Side-chain swaps in a minibinder against an Amycolatopsis DUF6292 protein

The target is a DUF6292 domain-containing protein from Amycolatopsis.

Target sequence: MDIDDSTPQWRRLCHYVSEVAVAVGVGPEACCCSPDTRANAYIAVEHRIPRYAERDVALLWDEENGWAVAVETGCGEDLLVLHYLDGEITPAPDVVADFLDSVVLSTPAATPHPIG

Starting minibinder: SSWFYRFAIRVLERVSSGDSKAEEILEILEELERLSELKDLEEVQYTERDLKNRLDDIVRNSNISDEDKDFLLRFIRSFAKFLIYQHELRRRAQ

The two are predicted to dock like this:
């Protein structure tokens, strides 16, 4: 989130990102936008992906690639992109929310725990 | 540093209108700025966990309301992850 309000287009992007955040169940404190030469954004979501149950999940956005779902890789704090959302770069917030849900549902735990 | 202060005020207004303890919040956010700029991100080698732990300690020792602590801790968590993501973008651009 850029505190300086230097352009109306930047404010519209940040507003759009905040609408997506609401659609995925988090508030504006979970959103950050960067106005660098390629605009980008990050949403820290509360969802867990069963295959990566111990890792935090994020929605990433940039103006070239659109939305993606990623997980933290642990040591080194790199991000592993699992899926890109095909289609529009800035689709409706509900489309992004459905995408995130589909990634969660389509990435099940690799093997059931035999003890439990 | 002045944009951190303006950002802190906006955050406080969204969580608790009329909070007159902005000075303590400002001190917390100034420490965030110092931690995020202490060294270049690669040399500090700080992870999201290390950054979160240090910032959590700062917020928990403050004299602000539990609601404001919870909001600030959630914000700090997201901000720390965003800093790591920005570091990765800069690293890949090189």
């Amino acid at each position: 989130m850029d505190i300086d309000d230097s352009t109306p287009q930047w404010r519209r992007l940040c507003h759009y990102v905040s609408e997506v955040a609401v659609a995925v169940g988090v508030g504006p404190e979970a959103c950050c936008c960067s106005p660098d030469t390629r605009a980008n954004a990050y949403i820290a979501v509360e969802h867990r992906i069963p295959r990566y149950a111990e890792r935090d999940v994020a929605l990433l956005w940039d103006e070239e690639n659109g939305w993606a779902v990623a997980v933290e890789t642990g040591c080194g704090e790199d991000l592993l992109v699992l899926h890109y959302l095909d289609g529009e770069i800035t689709p409706a917030p509900d489309v992004v929310a459905d995408f995130l849900d589909s990634v969660v549902l389509s990435t099940p735990a690799a093997t059931p725990h035999p003890i439990g | 540093s002045s944009w951190f202060y303006r950002f802190a005020i906006r955050v406080l207004e969204r969580v608790s209108s009329g909070d007159s303890k902005a000075e303590e919040i400002l001190e917390i956010l100034e420490e965030l700025e110092r931690l995020s700029e202490l060294k270049d991100l690669e040399e500090v080698q700080y992870t999201e966990r290390d950054l979160k732990n240090r910032l959590d300690d700062i917020v928990r020792n403050s004299n602000i309301s539990d609601e404001d602590k919870d909001f600030l801790l959630r914000f700090i968590r997201s901000f720390a992850k965003f800093l790591i993501y920005q570091h990765e973008l800069r690293r890949r651009a090189q």

All structures and outcomes here are predicted by computation, and none has been checked by experiment.

The first round makes the swap F82->Q in binder helix 4. The starting design cannot be placed reliably on the target, so F82 has no assignable contacts. The predicted effect on the binder's hold: looser. The variant has no reliable placement either, leaving no contacts to explain the result, and F82 stays.

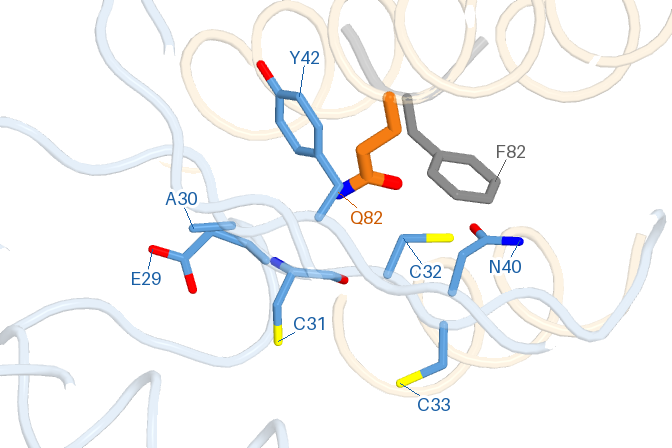
F82->Q near target E29 to C33, N40 and Y42, with the old side chain in gray, the new one in orange and target residues in blue. In every panel, a dashed line is a polar contact in that particular model; the text follows the consensus of the predictions, so the two can differ.

Round 2 tries Y46->R in helix 3, again with no known contacts for the old residue. The variant is predicted to gain affinity, and it becomes the working design. The binder now has a definite placement, but R46 makes no lasting contact with the target, so any benefit is probably indirect.

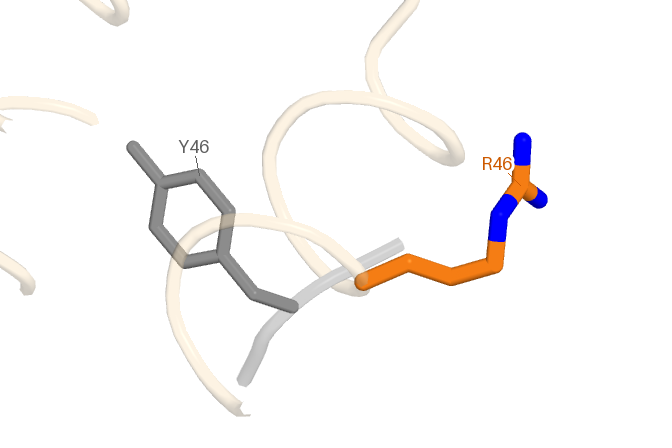
Y46->R, with no target residue near enough to be drawn.

Round 3 is K81->G in helix 4, where the lysine lies against target Y42 and E72 and forms salt bridges with D56 and E72. In a word, the prediction is better, and the swap is kept. G81 only grazes Y42 and E72, while binder R77 gains contact with target D56 and a hydrogen bond to the V45 backbone, and binder E42 reaches target G76. Removing the long side chain may let the helix settle closer, outweighing the lost salt bridges.

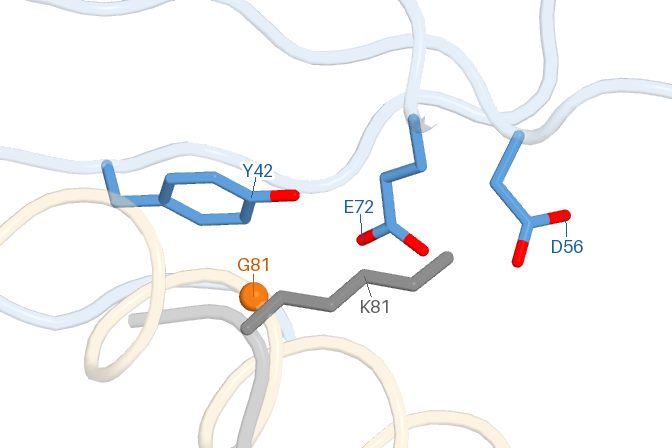
K81->G beside target Y42, D56 and E72.

Round 4 makes F71->I in helix 4, at a ring that rests on target E29. This binder should bind more avidly than the working design, and replaces it. I71 still touches E29, and binder E88 gains a hydrogen bond to the backbone of target L79. The smaller side chain may ease the seating of the helix, though the local contacts show no clear cause.

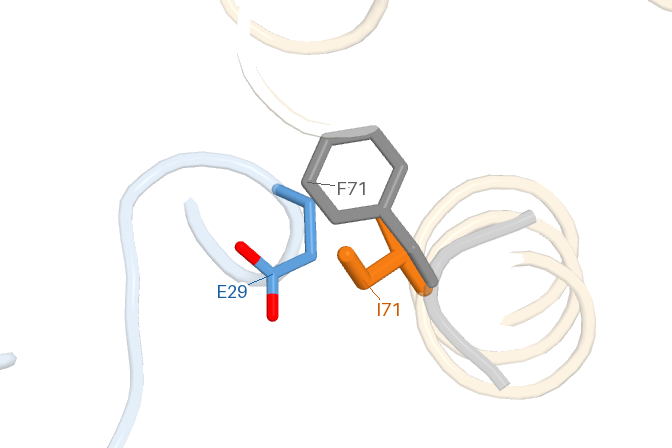
F71->I next to target E29.

Round 5 returns to position 82 with F82->H. The phenylalanine now sits against target C32, C33, S34 and Y42. The modelled hold is tighter, and H82 is carried forward. Histidine keeps those contacts and adds a hydrogen bond to target N40, while binder Q86 loses its own bond to N40. A flat ring with a polar nitrogen seems to suit this partly polar patch. Glutamine lacks the ring, although it was tried in a different background.

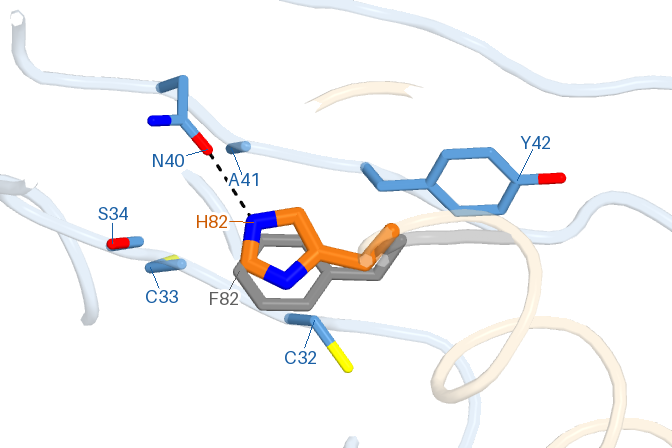
F82->H among target C32, C33, S34, N40 and Y42.

Round 6 tests Y85->N in helix 4. The tyrosine nestles against target L60, W61 and L79, and hydrogen-bonds to D62 and the W61 backbone. The variant is expected to lose affinity, so Y85 stays. N85 touches L60 and L79 but gives up W61 and both hydrogen bonds, and binder L41 and Q45 lose contacts with the target loop at G74 to G76. Asparagine is probably too small and polar for this hydrophobic site.

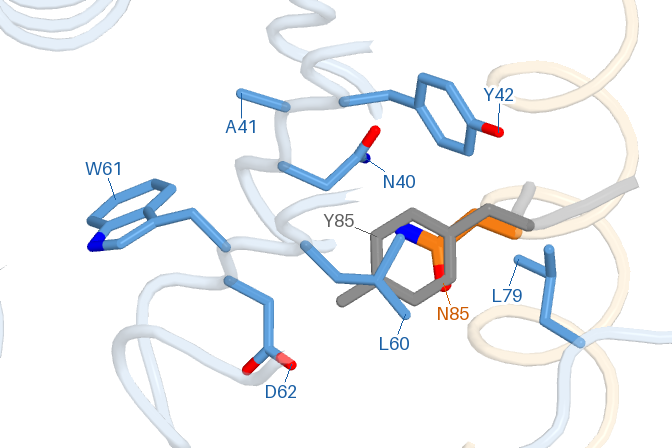
Y85->N with target Y42, L60, W61, D62 and L79.

Round 7 is I84->F, at a helix 4 residue touching target L79. The computed verdict is worse, and the swap is dropped. F84 reaches target E77 as well as L79, but binder L41 and Q45 again lose contacts with G74 to G76. The bulkier ring may disturb the fit between that loop and helix 3.

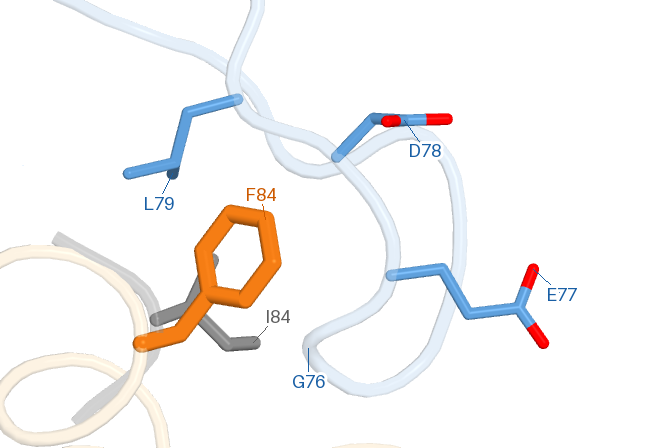
I84->F beside target G76, E77, D78 and L79.

Round 8 makes W3->A in helix 1, where the tryptophan just brushes target P28. The binder is expected to bind about as avidly as the working design, which is unchanged. A3 has no consistent target contact, and binder Y85 loses its bond to the target W61 backbone. The tryptophan appears to contribute little at this edge of the interface.

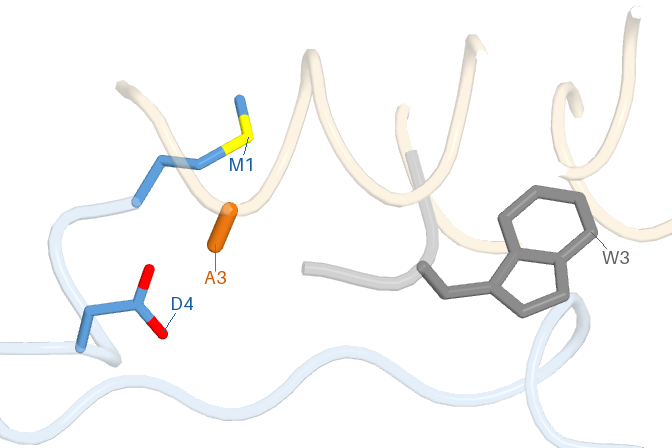
W3->A, with the old binder overlaid on the new pose and target M1 and D4 drawn.

Round 9 tries L41->Q in helix 3, where the leucine leans on target G76. The predicted hold is looser, and L41 is retained. Q41 finds no stable partner, and binder Q45 loses its contact with target G74 and its bonds to the C75 and G76 backbone. A nonpolar side chain here may steady the loop for Q45 to engage.

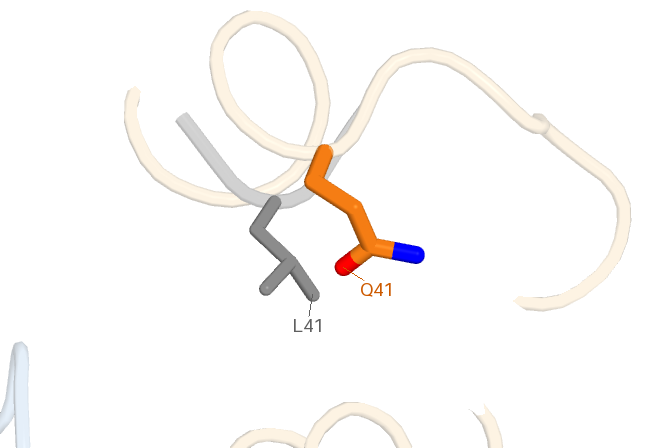
L41->Q, with the old binder overlaid on the new pose and no target residue close enough to show.

Round 10 is E88->Y in helix 4. The glutamate touches target D78 and L79 and bonds to the L79 backbone, with its negative charge close to that of D78. The variant is predicted to gain affinity and becomes the working design. Y88 covers target D78, L79 and V81 and hydrogen-bonds to target Y84, while binder L41 and Q45 pick up contacts with E77 in the target loop. Relief of charge repulsion and broader packing probably both help.

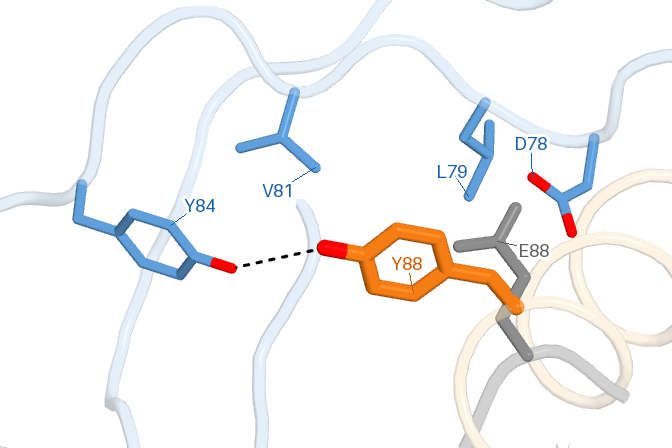
E88->Y against target D78, L79, V81 and Y84.

Round 11 makes Q45->K in helix 3. The glutamine lies on target G74 and hydrogen-bonds to the backbone of G76 and E77. Summed up in a word, the prediction is worse, so Q45 remains. K45 bonds only to the target T73 backbone, and binder L41 and R49 lose contacts with the loop. An amide, which both donates and accepts hydrogen bonds, likely matches this exposed backbone better than lysine, which only donates.

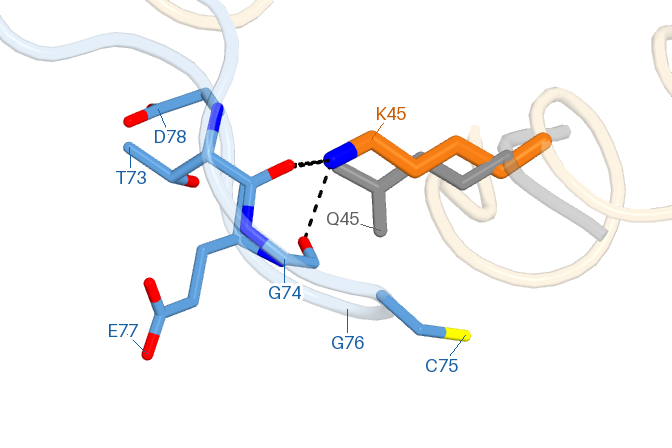
Q45->K along the target loop from T73 to D78.

Round 12 combines R74->H/S78->Y in helix 4. R74 touches target V26 and forms salt bridges with E29 and E46, while S78 touches target A30 and bonds to the E29 backbone. This binder should bind less avidly than the working design, and neither swap is kept. H74 touches only E29, without salt bridges, and Y78 spreads over target A30, C31, Y42 and I43. Lost charge pairing or crowding at position 78 could be responsible, and the round cannot separate them.

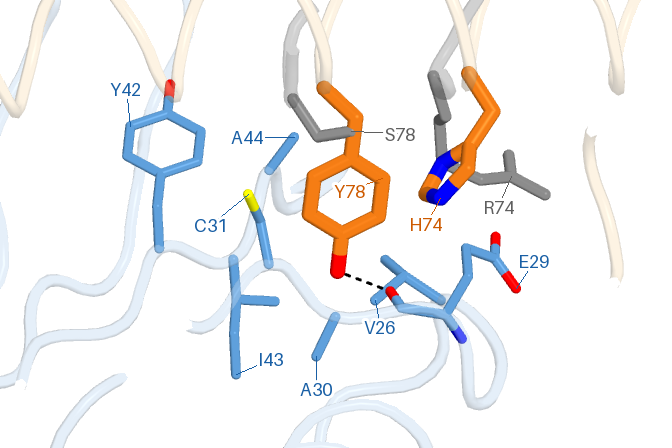
R74->H/S78->Y with target V26, E29, A30, C31, Y42 and I43.

Round 13 is G81->A, at the glycine that skims target Y42 and E72. The modelled hold is far looser, and G81 stays. The added methyl presses on Y42, the binder shifts position, and binder L41 loses target G76, E77 and D78. Together with the lysine result, this suggests that the helix fits best with no side chain here at all.

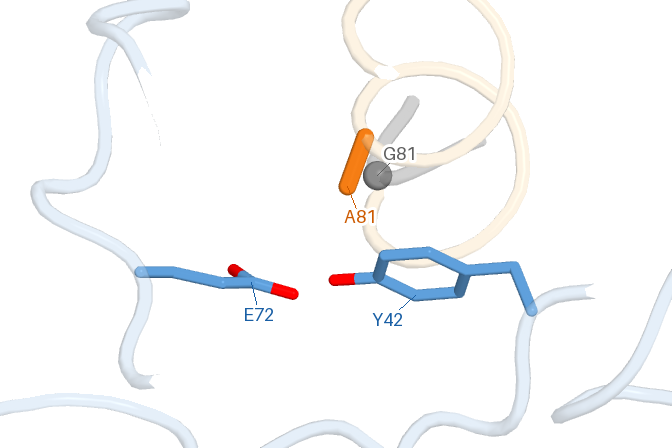
G81->A facing target Y42 and E72.

Round 14 pairs L41->F/Y88->L. L41 lies along target G76 to D78, and Y88 contacts target D78, L79 and V81 and bonds to Y84. The variant is predicted to lose a great deal of affinity and is discarded. F41 keeps only D78, L88 keeps only D78 and L79, and binder Q45 and R49 lose contacts with target G74. The grip on this loop seems to weaken from both helices, though neither swap can be blamed alone.

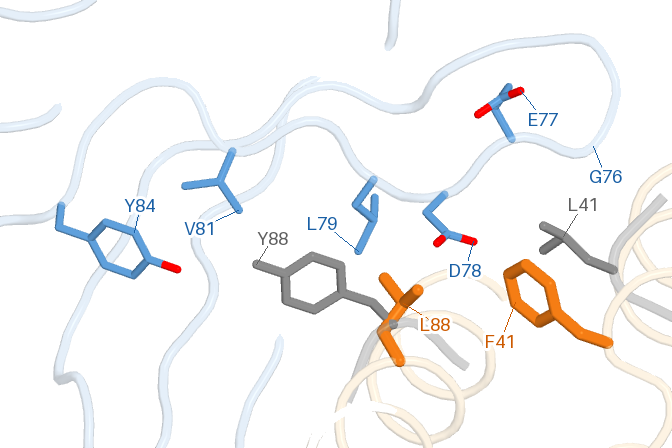
L41->F/Y88->L around target G76 to L79, V81 and Y84.

Round 15 tests Y85->F. The tyrosine touches target A41, L60, W61 and L79, with hydrogen bonds to D62 and the W61 backbone. The computed verdict is neutral, and the working design keeps Y85. F85 loses both bonds but preserves the packing and adds target Y42. Set beside the asparagine result, this implies that the ring matters more than the hydroxyl.

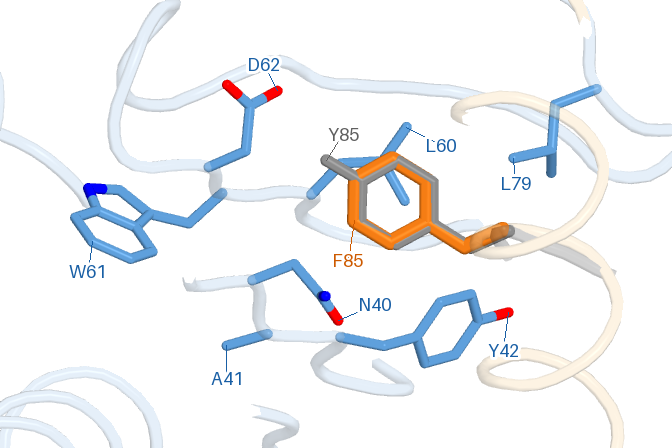
Y85->F among target A41, Y42, L60, W61, D62 and L79.

Round 16 makes S78->G/F79->M in helix 4. S78 touches target A30 and bonds to the E29 backbone, and F79 has only glancing contact with target C32. The binder is expected to bind more avidly than the working design, and both swaps are kept. G78 lightly meets target A30, C32, Y42 and A44, M79 still only grazes C32, and binder R74 gains contact with A30. A second glycine may allow a closer approach, but its effect is not isolated from that of the methionine.

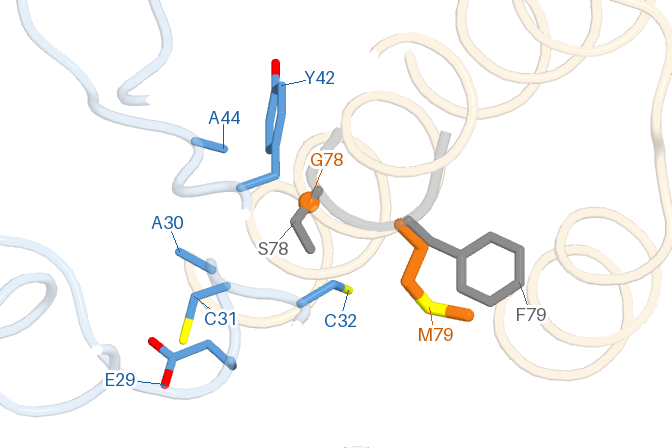
S78->G/F79->M near target E29, A30, C32, Y42 and A44.

The best design overall carries Y46->R/F71->I/S78->G/F79->M/K81->G/F82->H/E88->Y. It is predicted to bind far better than the start, with a confidently modelled interface.

Final sequence: SSWFYRFAIRVLERVSSGDSKAEEILEILEELERLSELKDLEEVQRTERDLKNRLDDIVRNSNISDEDKDILLRFIRGMAGHLIYQHYLRRRAQ

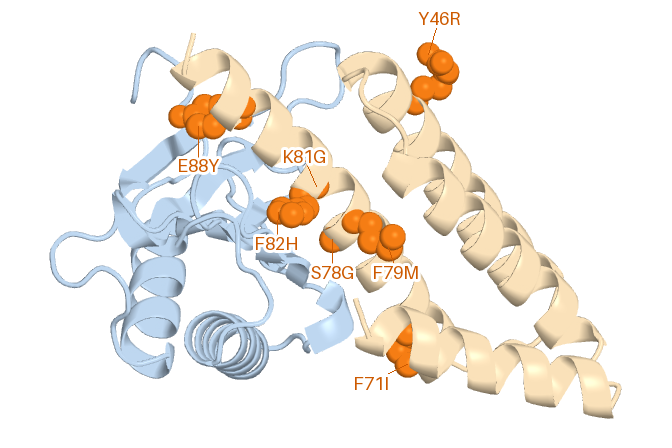
The whole final complex, with the target pale blue, the binder pale orange and side chains that differ from the start as orange spheres.

The predictions favor a binder that lays helix 4 close against the target's strands, with glycine at 81 facing target Y42 and possibly another at 78, which was favored together with M79. Around these they favor rings: histidine at 82 for packing and a bond to target N40, tyrosine or phenylalanine at 85 against target L60, W61 and L79, and tyrosine at 88 over target D78 to V81. Isoleucine is preferred to phenylalanine at 71 and 84. On helix 3, a leucine at 41 and a glutamine at 45 hold the target loop from G74 to D78. In the final model, binder R74 pairs with target E29 and E46, binder K52 and R77 with target D56, and binder R91 with target D78, though none of these positive charges was swapped alone.

The predictions argue against a side chain at 81, a small polar residue at 85, a negative charge at 88, and swaps that loosen the contact of binder L41 and Q45 with the target loop.